Designing a minibinder for a Sce7726 family protein

The target is a Sce7726 family protein, or possibly one domain of it.

Target sequence: MSINKMLDKDVRLAVKNKVLKDHINDPSTLVIDELGLDYGRNRIDIAVVNGELHGYELKSDSDTLKRLPSQAICYSAVMDKVTLVVGEKHAKEAIEMVPNWWGIKVAVKGKKGGIHLGTFRRNKKNTEINPMEVLKLIWKEEALELLSNYEEVDWKIKKLQKSYLSINNR

Starting minibinder, 85 residues: DKKLKKRIMLLKLAIKQQPKIKDKEELIEFLSQAMIMTSKIAKKSPENKENLEELKSELKELKDALENGEEVSFDEAFEIVDKIN

The predicted pose of the binder on its target:
Amino acid sequence: MSINKMLDKDVRLAVKNKVLKDHINDPSTLVIDELGLDYGRNRIDIAVVNGELHGYELKSDSDTLKRLPSQAICYSAVMDKVTLVVGEKHAKEAIEMVPNWWGIKVAVKGKKGGIHLGTFRRNKKNTEINPMEVLKLIWKEEALELLSNYEEVDWKIKKLQKSYLSINNR
Amino acid sequence: DKKLKKRIMLLKLAIKQQPKIKDKEELIEFLSQAMIMTSKIAKKSPENKENLEELKSELKELKDALENGEEVSFDEAFEIVDKIN
């Protein structure tokens, strides 16, 4: 087993502890894990909301980059800033797959097992954000919540009805 | 509670980003959708209800003015947005 293989959870913890520590402790900032986009078909790993929407996409050494081009289109429609945090093995390829305004941090596992985050490229401001798409995030999430609650309740009612009929027929 | 805070912060962000919308018809549609969402959030947020109703009213005035071919300013909408927590 390679000593250099990073797990997804190791990268996420390093980002939260080393990049987002002040944001997590700031009462005017909301840090959201797994913010759903496009009716849940895409989820950005971490979203930070405070006066802008800053997304963090995490690609550990064990990830594939197959979905990154479509993720880049999806996130770029709504995020003021996006930072790609990518494992050393994927860095060269991933850098070419995302817009130039995305920030890039490279994650490297150190000798003591800790994750070091080096900044390859700083963020620039997204000049092509669409405010309607930001509004749609509210809509899409609310619609998913309503749909999920309806299906759960209906299933529970049908299960109770089957149990009642089974008991009474005995 | 965290889901409501998230929706409020996203609504505020979207409204503050309105200057990026250049097309008049697109801006009118944005205002229509923002009014609907503001109303839904107001029903769930007693703390912000008065300010969200004021915001909805201001968004309606802006939309009506645009439909009548008038020039508009979002300064008042931004002031109301800043009062929402």

The site combines a helical stretch of the target, from Pro131 to Glu145, with neighboring strands and loops. The binder's first two helices face it. All structures and binding changes here are computed predictions, not measurements. Substitutions are always in the binder, and each design is compared with its parent, the best design so far.

1. Problem: Binder Gln17, in helix 1, hydrogen-bonds to target Asp80 and rests against Ile129 and Pro131. What does Q17W do? Solution: Predicted affinity is essentially unchanged, so the parent stays. Tryptophan touches the same residues without the hydrogen bond, and binder Lys44 loses its salt bridge to target Glu142. Neither bond appears essential.

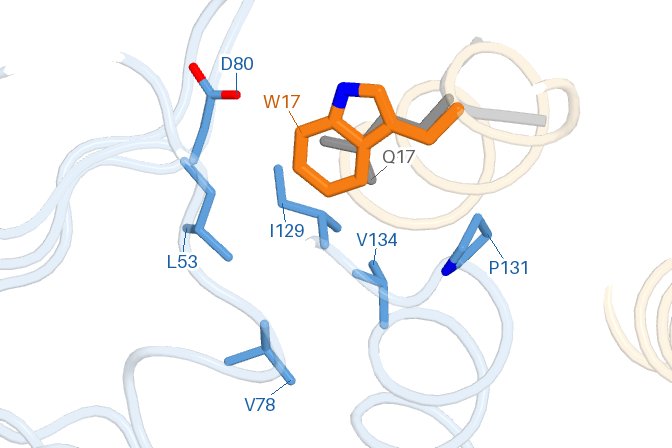
Q17W near target Asp80, Ile129 and Pro131, with the old side chain gray, the new one orange and target residues blue. Only one of the repeated predictions is pictured each time, with dashes for its possible hydrogen bonds; the text follows the consensus of the predictions, so the two can differ.

2. Problem: Binder Phe30, in helix 2, lies against target Pro131, Met132 and Leu135. How does F30V fare? Solution: It is predicted to bind more weakly. Valine no longer reaches Pro131, the pose shifts, and helix 1 exchanges several contacts. The large ring probably helps seat the binder on this hydrophobic patch.

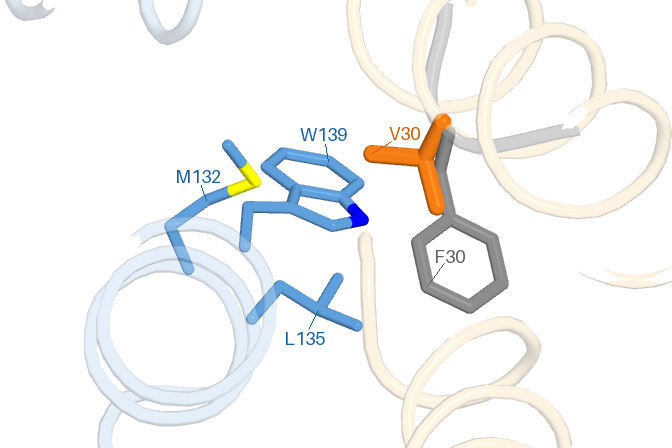
F30V near target Met132, Leu135 and Trp139, with the old binder laid onto the new pose.

3. Problem: Binder Lys5 hydrogen-bonds to the target's Pro27 backbone, Leu10 touches Leu137 and Ile138, Ala14 touches Val134 and Leu135, and Phe30 covers its patch. What follows from K5R, L10F, A14G and F30K together? Solution: The predicted effect is strongly negative, and the binder cannot be placed reliably. Glycine may loosen the helix and lysine brings charge to a hydrophobic surface, but no single substitution can be blamed.

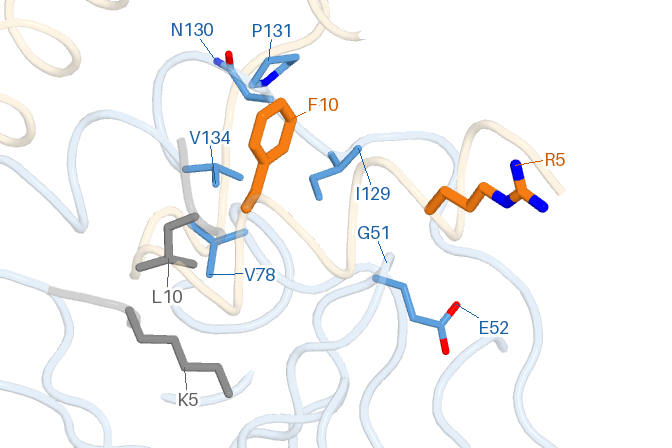
K5R and L10F laid onto the earlier design's pose, with target residues including Val78, Pro131 and Val134.

4. Problem: Binder Ala14, in helix 1, meets target Val134 and Leu135. What happens with A14Y alone? Solution: The design is expected to be a much weaker binder. No dependable pose emerges, probably because tyrosine cannot fit where a methyl group lies against the target helix.

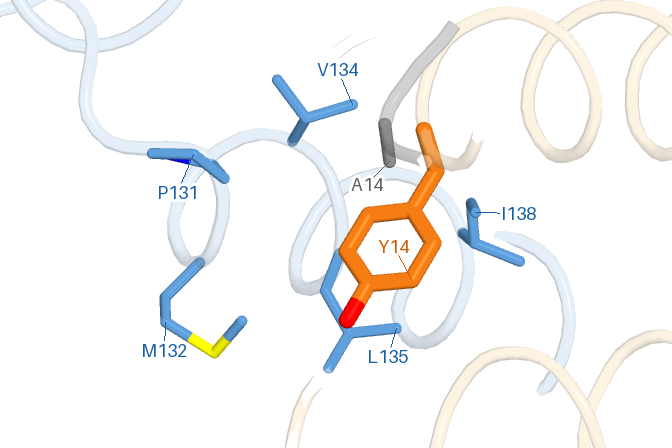
A14Y near target Val134, Leu135 and Ile138.

5. Problem: Binder Gln17 contacts target Asp80, Ile129 and Pro131. What is the effect of Q17N? Solution: Predicted affinity increases, and this design becomes the parent. Asparagine keeps Ile129 and Pro131 but loses the hydrogen bond to Asp80. The contacts do not explain the gain, and crowding is an unlikely reason because tryptophan is tolerated here.

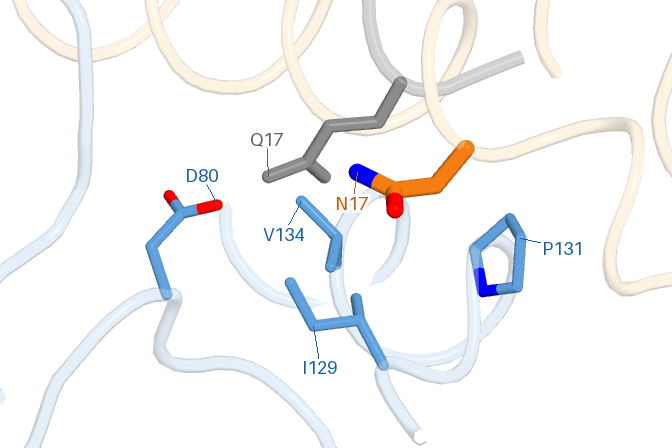
Q17N near target Asp80, Ile129 and Pro131.

6. Problem: Binder Lys44, in helix 2, forms a salt bridge with target Glu142. Does K44R change anything? Solution: The predicted effect is neutral, and the parent stays. Arginine makes no lasting target contact, and binder Arg7 loses a salt bridge to target Glu141. These charge pairs probably contribute little.

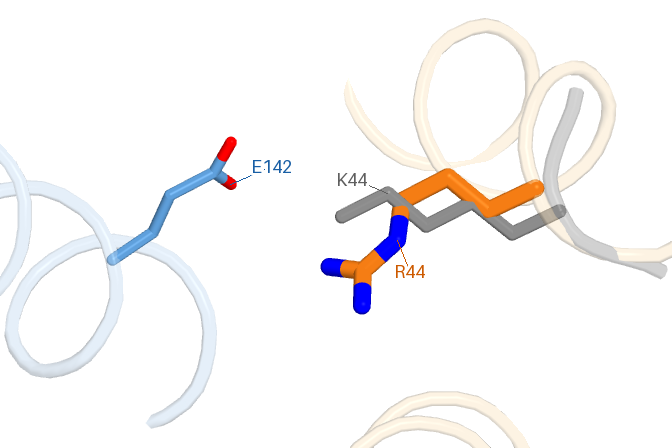
K44R near target Glu142.

7. Problem: Binder Gln18, in helix 1, only grazes target Pro131. How does Q18M compare? Solution: It is favored by the calculation and becomes the parent. Methionine also only brushes Pro131, while binder Lys20 loses contact with that proline, so the contacts leave the improvement unexplained.

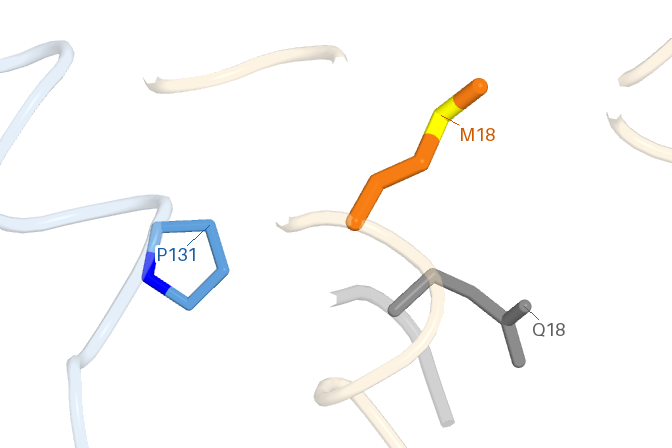
Q18M near target Pro131.

8. Problem: Binder Met9, in helix 1, rests on target strand residues Leu30 and Val49. What does M9R do? Solution: Predicted affinity decreases. Arginine keeps Val49 and hydrogen-bonds to the target's Ser28 backbone, but leaves Leu30. A charged side chain probably suits this nonpolar surface less well, even with the added bond.

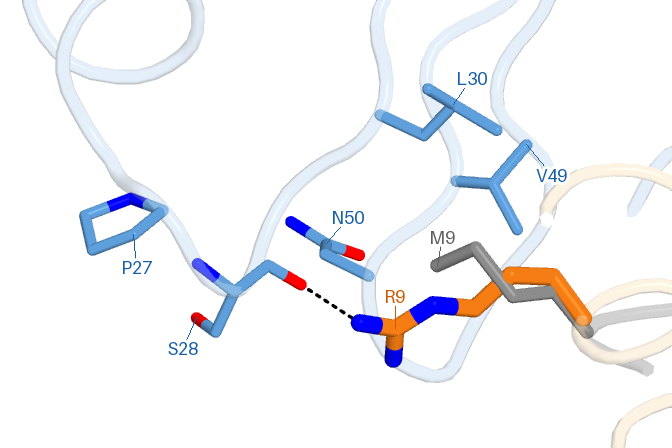
M9R near target Ser28, Leu30 and Val49.

9. Problem: Binder Leu11, within helix 1, lightly touches target Leu135 and Ile138. What follows from L11P? Solution: The design is strongly disfavored by the calculation. Proline sits against Ile138, binder Arg7 loses that residue, and other helix 1 contacts rearrange. Lacking a backbone NH, proline probably distorts the helix that carries much of the interface.

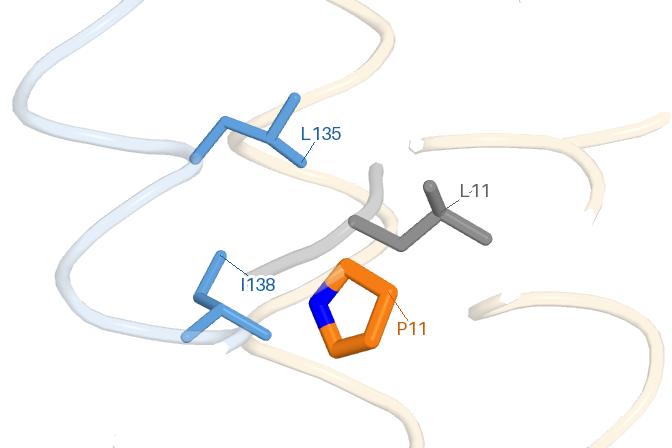
L11P near target Leu135 and Ile138.

10. Problem: Binder Ala14 lies against target Val134 and Leu135. How does A14H fare? Solution: It is predicted to bind much more weakly. Histidine touches Leu135 and Ile138 in a shifted pose, where binder Arg7, Leu10 and Leu13 lose target Ile138, Leu137 and Leu53, respectively. As with tyrosine, the ring seems too large for the space.

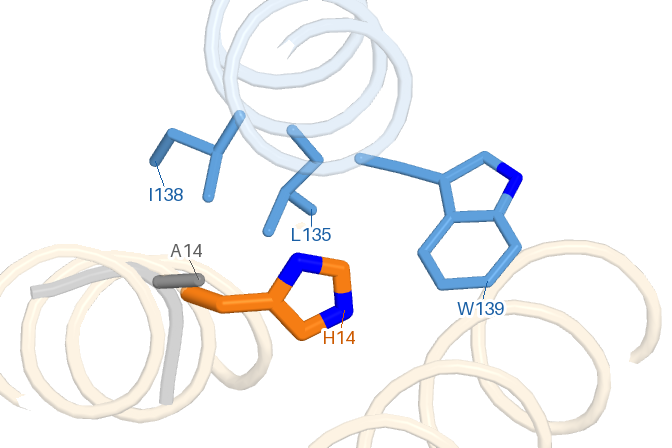
A14H near target Leu135, Ile138 and Trp139, with the old binder laid onto the new pose.

11. Problem: Binder Arg7 touches target Ile138 and pairs with Glu145, Asn17 touches Ile129 and Pro131, Phe30 covers Pro131, Met132 and Leu135, and Ile36 meets Trp139. What do R7Y, N17E, F30A and I36V do together? Solution: Predicted affinity decreases sharply. Tyr7 contacts target Glu141 instead, Glu17 sits near the like-charged Asp80, Ala30 scarcely reaches its patch, and Val36 keeps Trp139. Charge repulsion and lost packing are plausible causes, but their shares are unknown.

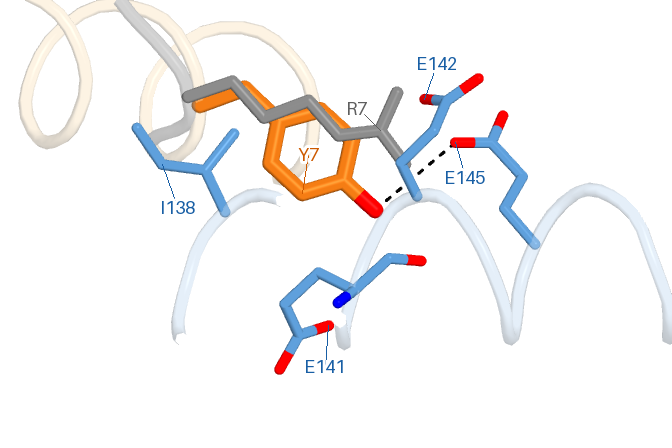
R7Y near target Ile138, Glu141, Glu142 and Glu145.

12. Problem: Binder Leu11 skims target Leu135 and Ile138. What is the effect of L11M? Solution: The design is expected to bind about as well as the parent, which stays. Methionine only grazes Ile138. Set beside proline, this suggests that helix shape matters more here than side-chain contact.

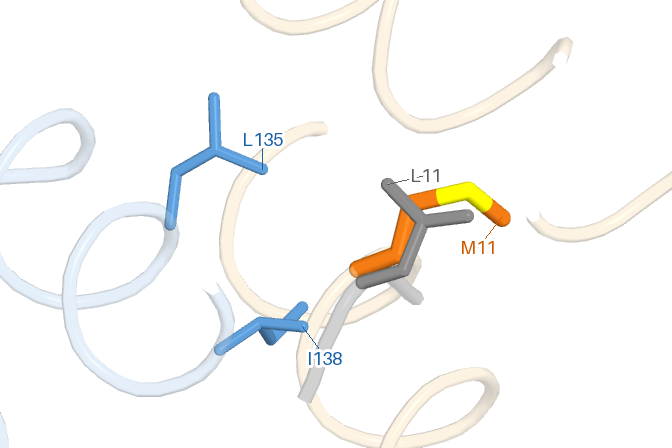
L11M near target Leu135 and Ile138.

13. Problem: Binder Glu29, in helix 2, lies against target Met132. What does the charge reversal E29K do? Solution: Predicted affinity holds level, and the parent stays. Lysine also touches Met132, suggesting that the contact uses the side chain's hydrocarbon portion, whatever charge sits at its tip.

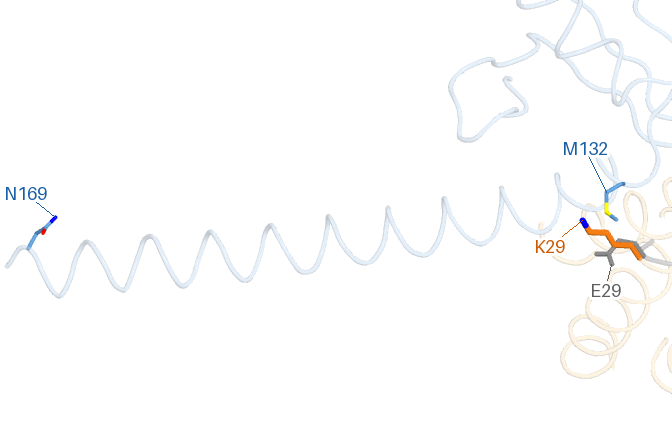
E29K near target Met132 and Asn169.

14. Problem: Binder Arg7 contacts target Ile138 and Glu145, Met9 contacts Leu30 and Val49, Leu13 contacts Glu52, Leu53 and Val134, and Gln33 contacts Met132. What follows from R7H, M9F, L13K and Q33E together? Solution: The predicted effect is positive, and this design becomes the parent. His7 keeps Ile138 and hydrogen-bonds to Glu141, while Phe9 spreads across Val49, Gly51, Glu52 and Leu53. Lys13 keeps Leu53 and Val134, adding a hydrogen bond to the Val78 backbone and a salt bridge with Asp80. Glu33 touches Trp139 as well as Met132, and binder Lys44 pairs again with target Glu142. Broader packing and complementary charge may both help, but no substitution is tested alone.

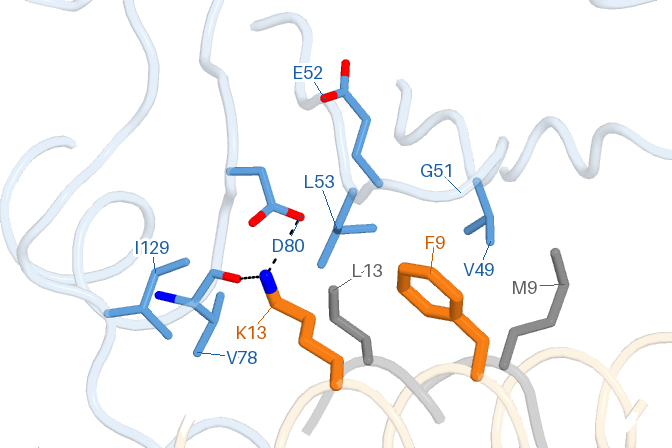
L13K and M9F near target Val49, Gly51, Glu52, Leu53, Val78 and Asp80.

15. Problem: Binder Ala14 meets target Val134 and Leu135, Phe30 covers Pro131, Met132 and Leu135, Ala34 brushes Leu135, and Met37 touches Leu135, Ile138 and Trp139. How does the combination A14G, F30L, A34R and M37L fare? Solution: It is predicted to bind far more weakly, and its position on the target is uncertain. Every substitution alters a residue near target Leu135, so the hydrophobic center is probably disrupted, though the individual effects cannot be separated.

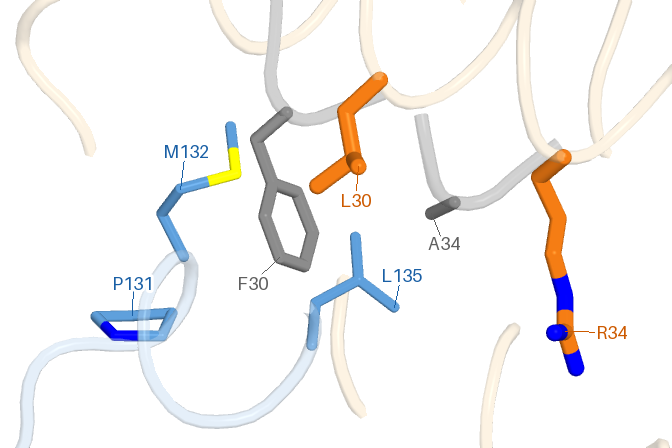
F30L and A34R laid onto the earlier design's pose, near target Pro131, Met132 and Leu135.

The best overall is design 14, which carries R7H, M9F, L13K, Q17N, Q18M and Q33E. It has a confidently modelled interface and is predicted to bind much more tightly than the starting design.

Final sequence: DKKLKKHIFLLKKAIKNMPKIKDKEELIEFLSEAMIMTSKIAKKSPENKENLEELKSELKELKDALENGEEVSFDEAFEIVDKIN

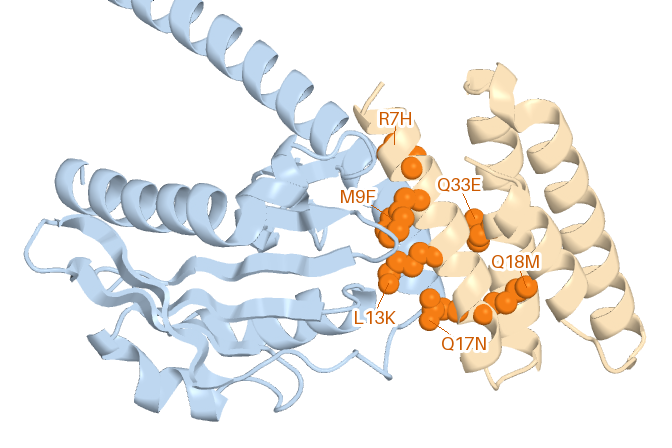
The final complex, with the target pale blue, the binder pale orange and side chains that differ from the start as orange spheres.

The predictions favor a close hydrophobic fit to the target helix from Pro131 to Trp139. Binder Leu10, Ala14, Phe30 and Met37 carry this contact. Position 14 appears to need a small side chain and position 30 a large nonpolar one, while Leu10 and Met37 are never varied alone.

Around that center, the predictions favor asparagine at binder position 17 and methionine at 18. As a group, they also favor Phe9 by the target strands, Lys13 reaching target Asp80, His7 beside target Glu141, and Glu33 beside target Trp139. Binder positions 11, 29 and 44 tolerate methionine, lysine and arginine, respectively.

The predictions argue against rings at binder position 14, a smaller side chain at 30, arginine at 9 and proline within helix 1. More tentatively, they also disfavor a negative charge facing target Asp80.